# Mutational analysis of a minibinder designed against a polyketide cyclase

The target is a polyketide cyclase from Actinomycetes.

Target sequence: MPSVERTITVEKPVEAVWTYLTDFTTTEQWDPPTVSTERTSGDGGVGTTYHNVSRMLGREVEVDYEVVRFEPYEVFELTGAANGMSLRDTITFQSGQDTTTVTYRSEFSPHGVTKLATPVIAGGIEVLGSKVAHSLEKHLLAL

Starting binder sequence: MSLREFLKERAEKYKEKYRRADPEVIEEIKEILRKIFKGVKFTEDELDLLAVIMYDAIETGDFELVAEAYEVIKDQ

In silico complex, binder last:
């Protein structure tokens, strides 16, 4: 199961970082492949859903996300469903005195014929993870 | 089978597809290939052909040849 994990630390209070990242529509700002992310139901807590459209390797990919963990200032986790693939994104937060450390972990579970693409998925998420982490850091520093 | 032999058998078939492929996507695929096979030294022609094979697989949804290429490279 391909996965990627990146950790960044920014000199920002955890409340600000939490508020920004738990509004998952902000992926339109900090997640380079995201074309759009719209909240489709819920108030932001567990059970909240989003529809994401991303562009990857010249193709549009649609993902339906659901929030499955919402532990204020500690954990924000979503599951995603795309054609032939399931996703799990986990964001954890650690508060320092004047800093926040964010760890973003994504797990990808290809199904059916999509399993044949596992090496491409694994390589792609490594390349993308570095770009996303850089973009995320820039946006968090600008809060 | 060696990577050179694997690719030689397919070079003519993919020459036209390479010419028509979106060059920006091909470059993204090459970046992925370098990450997947860190430490493997590809000639430029090998990387070009591997990239177009993957491009075609993404377009068609048929990844059998990509899976074969992966095994050939790992077994070198």
């Amino acid at each position: 199961m391909p996965s990627v994990e990146r950790t960044i630390t920014v000199e920002k209070p955890v409340e600000a970082v939490w508020t920004y990242l738990t509004d998952f529509t902000t992926t339109e700002q900090w997640d380079p492949p995201t074309v759009s992310t719209e909240r489709t139901s819920g108030d932001g807590g567990v059970g909240t859903t989003y529809h994401n459209v991303s562009r990857m390797l010249g193709r549009e990919v649609e993902v339906d996300y659901e929030v499955v963990r919402f532990e204020p200032y500690e954990v924000f986790e979503l599951t995603g469903a795309a054609n032939g693939m399931s996703l799990r994104d986990t964001i954890t937060f650690q508060s320092g005195q004047d800093t926040t450390t964010v760890t973003y972990r994504s797990e990808f579970s290809p199904h059916g014929v999509t399993k044949l693409a596992t090496p491409v998925i694994a390589g792609g998420i490594e390349v993308l993870g570095s770009k996303v982490a850089h973009s995320l850091e820039k946006h968090l520093l600008a809060l | 089978m060696s990577l050179r032999e694997f690719l030689k058998e397919r070079a003519e078939k993919y020459k036209e597809k390479y010419r028509r492929a979106d060059p920006e996507v091909i470059e993204e695929i090459k970046e992925i290939l370098r990450k997947i096979f860190k430490g493997v030294k590809f000639t430029e022609d090998e990387l070009d052909l591997l990239a177009v094979i993957m491009y075609d697989a993404i377009e068609t949804g048929d990844f059998e040849l990509v899976a074969e290429a992966y095994e050939v490279i790992k077994d070198q």

All structures and binding effects described here are computed rather than measured.

## 1. Glu64→Met

Binder Glu64, in helix 4, grazes target Leu116. Its mutation to methionine is of interest because it does not move predicted binding, and the starting design remains the parent. Met64 makes the same marginal contact, so the position may be too peripheral for a nonpolar side chain to add much.

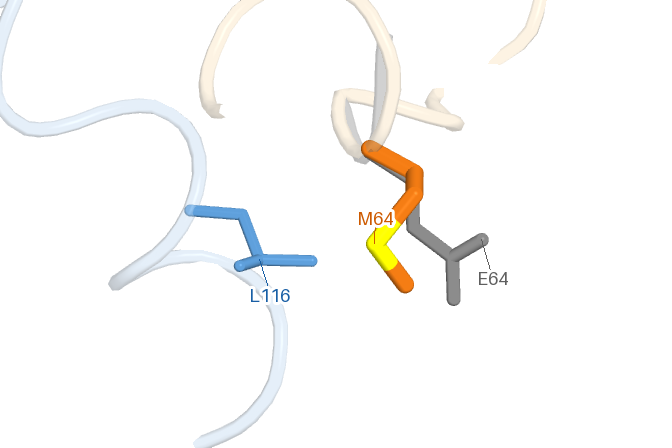
Binder Glu64→Met beside target Leu116, with the old side chain in gray, the new one in orange and the target in blue. In every panel, a dashed line is a polar contact in that particular model; the text goes by what most predictions agree on, which may be fewer bonds.

## 2. Arg20→Glu and Ile32→Ala

Binder Arg20, in helix 1, has no persistent target contact, whereas Ile32, in helix 2, rests against target Leu57, Gly123 and Gly124. Taken together, the mutations appear to disfavor binding in the model and are dropped. The variant cannot be placed reliably on the target. Losing the bulk that covers the two glycines is a plausible cause, although Ile32→Ala is not tested alone.

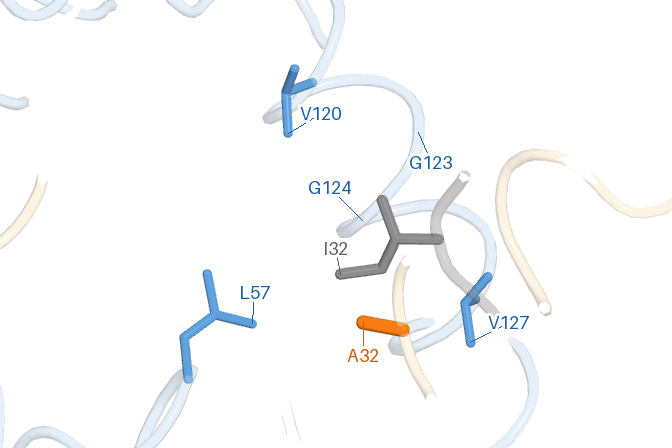
Binder Ile32→Ala with target Leu57, Val120, Gly123, Gly124 and Val127.

## 3. Arg20→Lys and Glu59→Asn

Binder Arg20 lies off the interface, and binder Glu59, in helix 3, brushes target Arg59. With both mutations, the binder is predicted to bind more strongly, and this variant becomes the parent. Lys20 stays out of contact, while Asn59 forms a backbone hydrogen bond with target Arg59, making it the likelier contributor.

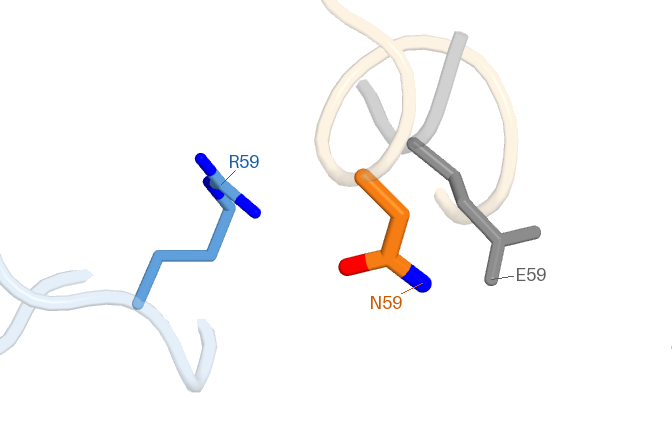
Binder Glu59→Asn beside target Arg59.

## 4. Ile29→Leu, Phe63→Pro and Ala67→Lys

Binder Ile29, in helix 2, lightly contacts target Leu57. In helix 4, Phe63 lies against target Leu116 and Ala117, and Ala67 just reaches Leu116. The combination impairs predicted binding and is set aside. No dependable binding geometry emerges. Proline could disturb the helix, or lysine could crowd a nonpolar surface, but the three effects cannot be separated.

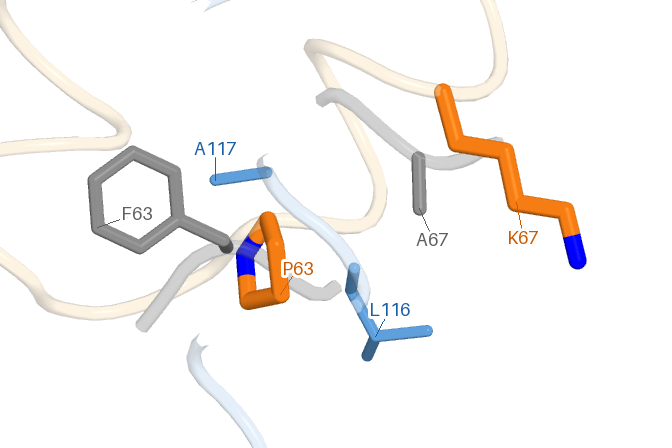
Binder Phe63→Pro and Ala67→Lys with target Leu116 and Ala117.

## 5. Glu31→Lys and Phe63→Pro

Binder Glu31, in helix 2, leans on target Val127, and Phe63 covers target Leu116 and Ala117. As a pair, the mutations appear binding-neutral in the model, so the parent is retained.

Lys31 only skims Val127, and Pro63 meets target Val113 and Thr114 instead. Binder Ile36 and Val66 pick up target Val120 as Met54 loses it, and Val66 also gains Ala117. This repacking may offset the lost ring, and it suggests that proline alone does not explain variant 4.

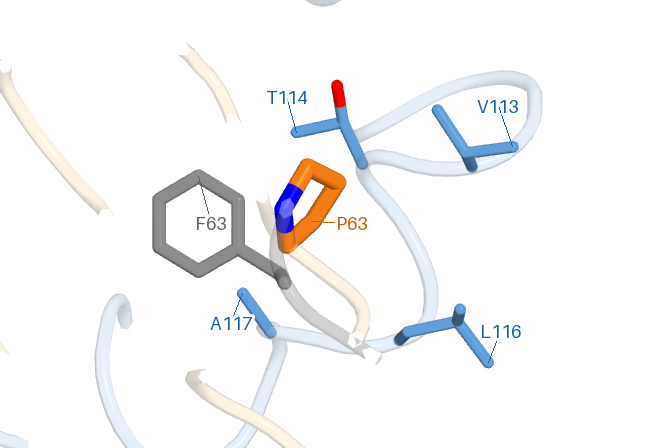
Binder Phe63→Pro with target Val113, Thr114, Leu116 and Ala117.

## 6. Glu28→Lys, Glu31→Thr and Tyr70→Lys

Binder Glu28 and Glu31, in helix 2, contact target Leu57 and Val127 respectively, and Tyr70, in helix 4, sits on target Pro119. So mutated, the binder is expected to bind much less strongly, and the variant is discarded. Its position on the target is uncertain. Three packing residues change at once, and the added positive charge may also be unwelcome near target Lys131.

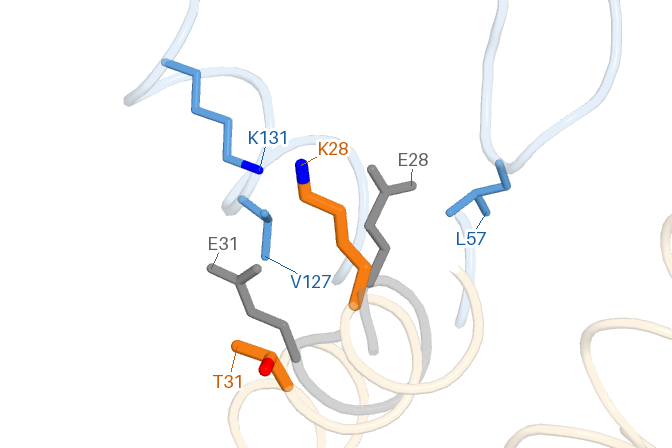
Binder Glu28→Lys and Glu31→Thr, superimposed on the parent's pose, with target Leu57, Val127 and Lys131.

## 7. Phe63→Glu

The ring of binder Phe63 packs against target Leu116 and Ala117. Its mutation to glutamate is informative because it impairs predicted binding with no other change, and the parent stands. The model settles on no reliable arrangement for the complex. A carboxylate is costly to remove from water, and this nonpolar patch probably offers nothing in return.

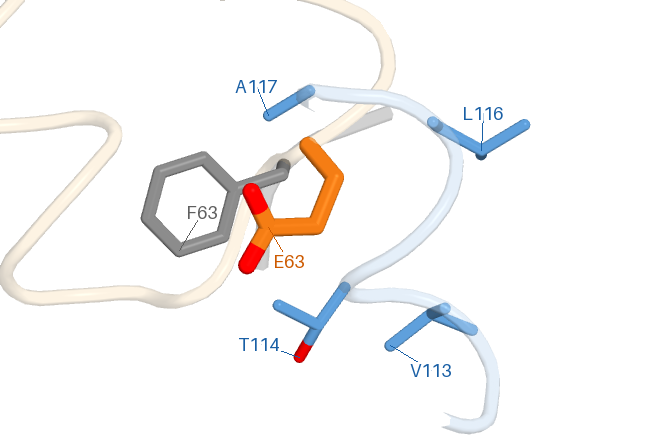
Binder Phe63→Glu with target Val113, Thr114, Leu116 and Ala117.

## 8. Lys35→Ala, Ile36→Thr and Phe63→Tyr

In binder helix 2, Lys35 contacts target Glu126 and Val127, and Ile36 contacts target Pro119 and Gly123. Binder Phe63 rests on Leu116 and Ala117. Taken as a set, the mutations appear to favor binding in the model, and all three are carried forward.

Tyr63 keeps the ring's contacts. Ala35 only grazes Gly123 and Val127, as Thr36 does Pro119 and Gly123. Smaller side chains may fit better against the target helix, but the contacts show no clear source for the gain.

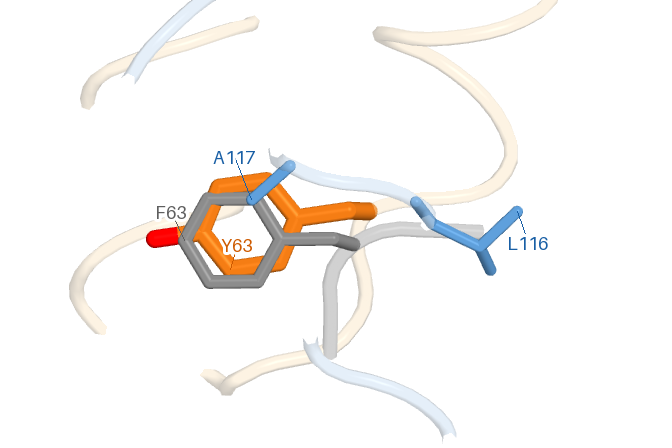
Binder Phe63→Tyr with target Leu116 and Ala117.

## 9. Glu9→Gln and Ile29→Ala

Binder Glu9, in helix 1, makes no lasting target contact, and Ile29 sits at the edge of target Leu57. With these mutations, the binder is predicted to bind more strongly and becomes the parent.

Gln9 remains off the interface and Ala29 remains marginal. Elsewhere, binder Glu28 gains a hydrogen bond to the Leu57 backbone, Ala35 and Thr36 settle onto target Gly123 and Val120 respectively, and Ile32 leaves Gly123. Less bulk at position 29 may let helix 2 reseat.

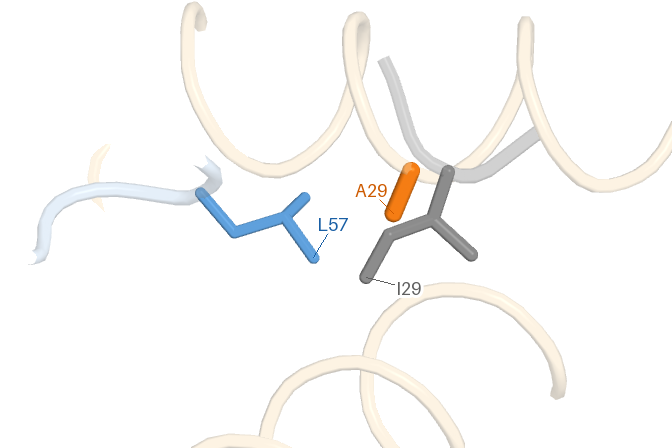
Binder Ile29→Ala beside target Leu57.

## 10. Ala29→Glu and Tyr70→Phe

Binder Ala29 brushes target Leu57, and Tyr70 lies on target Pro119. The pair is notable because it sharply impairs predicted binding, and neither mutation is kept.

Both new residues retain those contacts, but binder Glu28 loses its hydrogen bond and packing with Leu57, and Ile32 replaces Ala35 on target Gly123. This largely reverses the rearrangement in variant 9, which points to the larger, charged Glu29, although loss of the tyrosine hydroxyl may contribute.

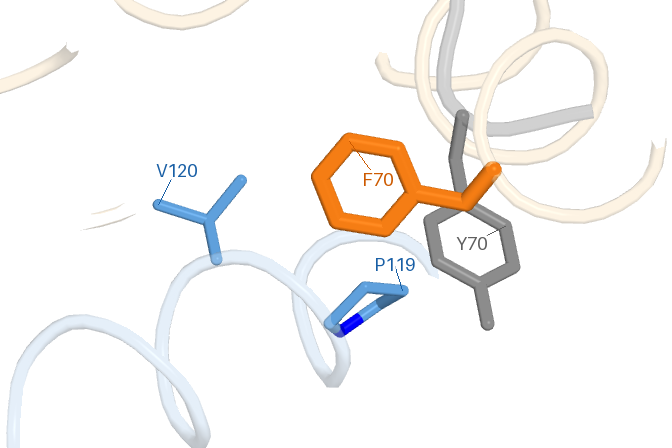
Binder Tyr70→Phe with target Pro119 and Val120.

## 11. Glu28→Asp, Glu64→Pro and Tyr70→Phe

Binder Glu28 packs against target Leu57 and hydrogen-bonds to its backbone, Glu64 skims target Leu116, and Tyr70 covers target Pro119. Together, the mutations appear to disfavor binding in the model, leaving the parent unchanged.

Pro64 packs against Leu116 and Phe70 stays on Pro119. Asp28 loses the hydrogen bond and only grazes target Leu57 and Lys131, while binder Ile58 also comes off Leu57. Aspartate may be too short to hold this loop, though the other mutations could share the cost.

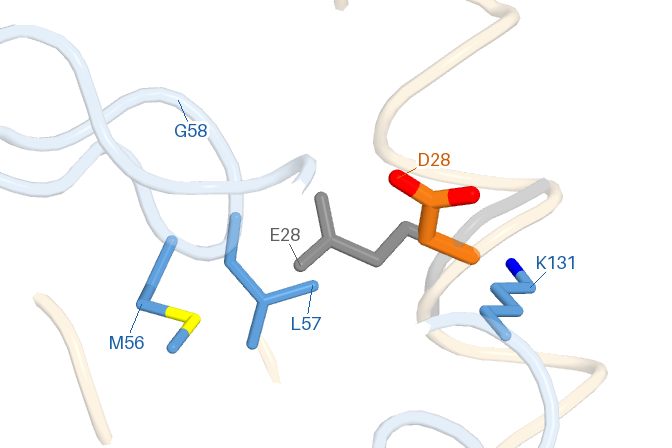
Binder Glu28→Asp with target Met56, Leu57, Gly58 and Lys131.

## 12. Ala67→Gly

In the current parent, the methyl group of binder Ala67 presses against target Leu116. With glycine here, the binder is expected to bind far less strongly, so alanine stays. Gly67 scarcely reaches Leu116, and binder Thr36 and Val66 lose target Val120, although Met54 gains target Leu57. Glycine probably both leaves a gap and makes helix 4 less stable.

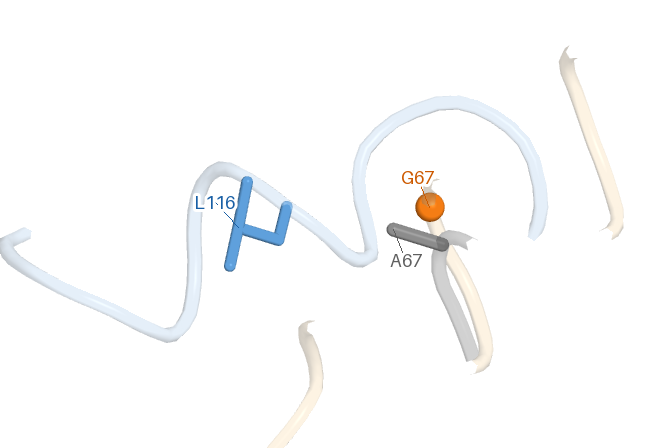
Binder Ala67→Gly beside target Leu116.

## 13. Tyr55→Ala

Binder Tyr55, in helix 3, lies against target Leu57. Its mutation to alanine merits attention because it improves predicted binding, and it is carried forward. Ala55 has only slight contact with Leu57 and no new interaction appears, so the contacts do not explain the gain. The large ring may have crowded the target loop.

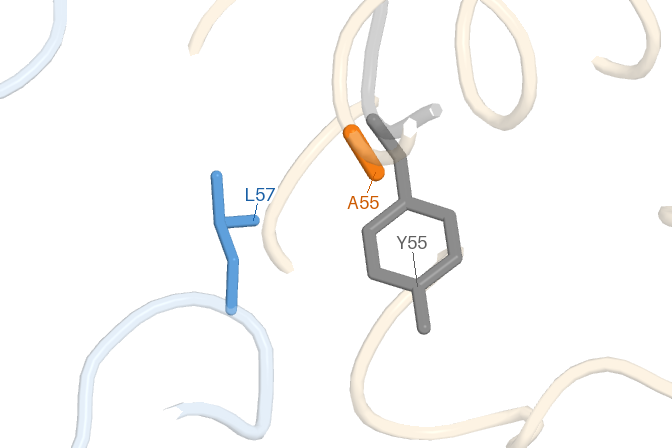
Binder Tyr55→Ala beside target Leu57.

## 14. Asn59→Asp

Binder Asn59 hydrogen-bonds to the backbone of target Leu57 and meets target Arg59 through packing and a backbone hydrogen bond. Taken on its own, the mutation appears to disfavor binding in the model and is not adopted.

Asp59 keeps both Arg59 contacts and adds a salt bridge, but loses the bond to Leu57. An amide can donate a hydrogen bond where a carboxylate cannot, and that bond seems to be worth more here than the charge pair.

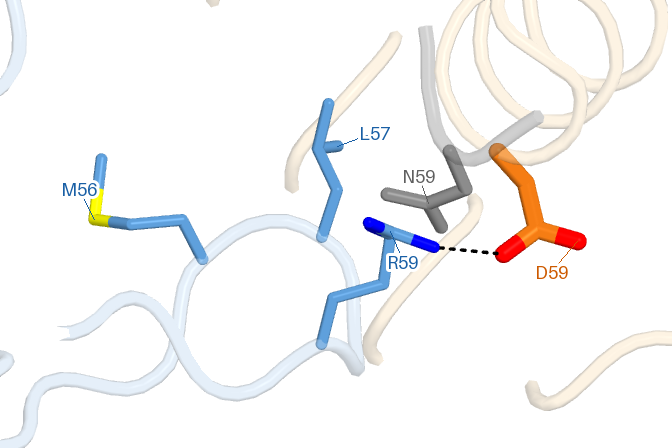
Binder Asn59→Asp with target Met56, Leu57 and Arg59.

## 15. Tyr70→Val and Lys74→Arg

In binder helix 4, Tyr70 rests on target Pro119, while Lys74 has no stable contact. With both mutations, the binder is predicted to bind more strongly, and the variant becomes the parent. Binder Val70, Arg74 and Thr36 now all pack around Pro119. The compact valine may make room for its neighbors, but neither mutation is tested alone.

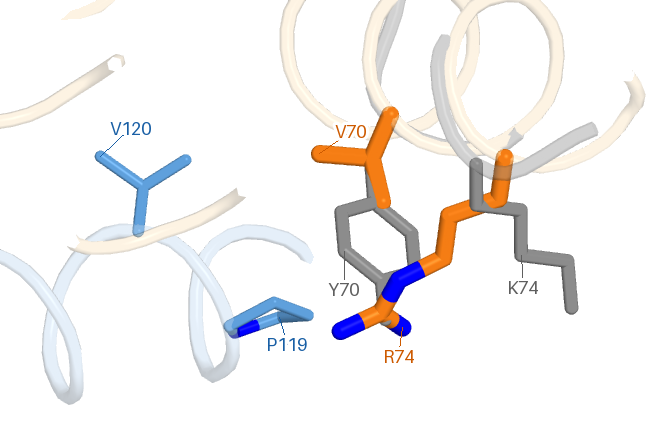
Binder Tyr70→Val and Lys74→Arg with target Pro119 and Val120.

## 16. Met54→Leu

Binder Met54, in helix 3, contacts target Val120. Mutation to leucine leaves predicted binding about where it was, and the parent is retained. Leu54 makes the same contact, suggesting that either medium-sized nonpolar side chain serves.

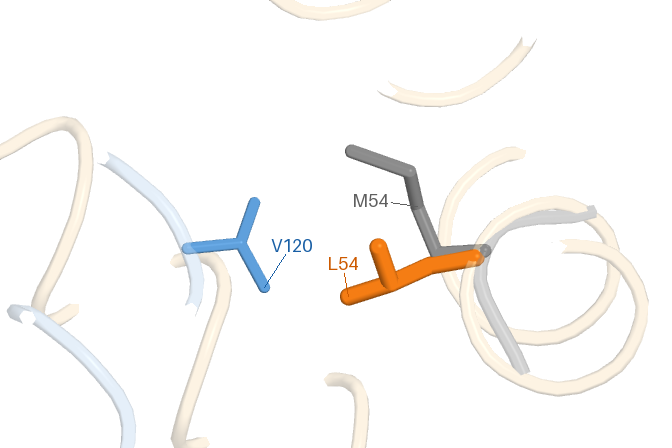
Binder Met54→Leu beside target Val120.

## Final design and target preferences

The best design is variant 15, which has a confidently modelled interface and is predicted to bind far better than the start. It carries Glu9→Gln, Arg20→Lys, Ile29→Ala, Lys35→Ala, Ile36→Thr, Tyr55→Ala, Glu59→Asn, Phe63→Tyr, Tyr70→Val and Lys74→Arg.

Final binder sequence: MSLREFLKQRAEKYKEKYRKADPEVIEEAKEILRATFKGVKFTEDELDLLAVIMADAINTGDYELVAEAVEVIRDQ

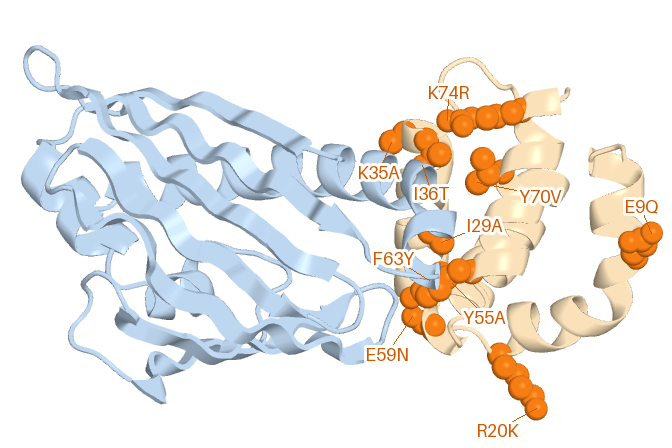
The final complex, with the target in pale blue, the binder in pale orange and side chains that differ from the start as orange spheres.

Along the target's helical surface from Val113 to Val127, the predictions favor close, largely nonpolar packing. In binder helix 4, Tyr63 covers target Val113, Thr114, Leu116 and Ala117, Val66 meets Ala117 and Val120, Ala67 fits against Leu116, and Val70 and Arg74 share Pro119. Binder Ile32, Ala35 and Thr36 extend this coverage across target Pro119, Val120, Gly123 and Gly124, and position 54 accepts methionine or leucine. Binder Glu31 contacts target Val127 and pairs with Lys131, though its charge is not shown to be essential.

At the target's Leu57 loop, the predictions favor hydrogen bonds to the backbone from binder Glu28 and Asn59, nonpolar support from Val25 and Ile58, and a small side chain at position 55 and probably 29.

The clearest changes to avoid in the binder are an acidic residue at 59 or 63 and glycine at 67. With less certainty, because they were tested only in combination, the predictions also disfavor shortening Glu28 or Ile32, glutamate at 29, and lysine at 28, 67 or 70.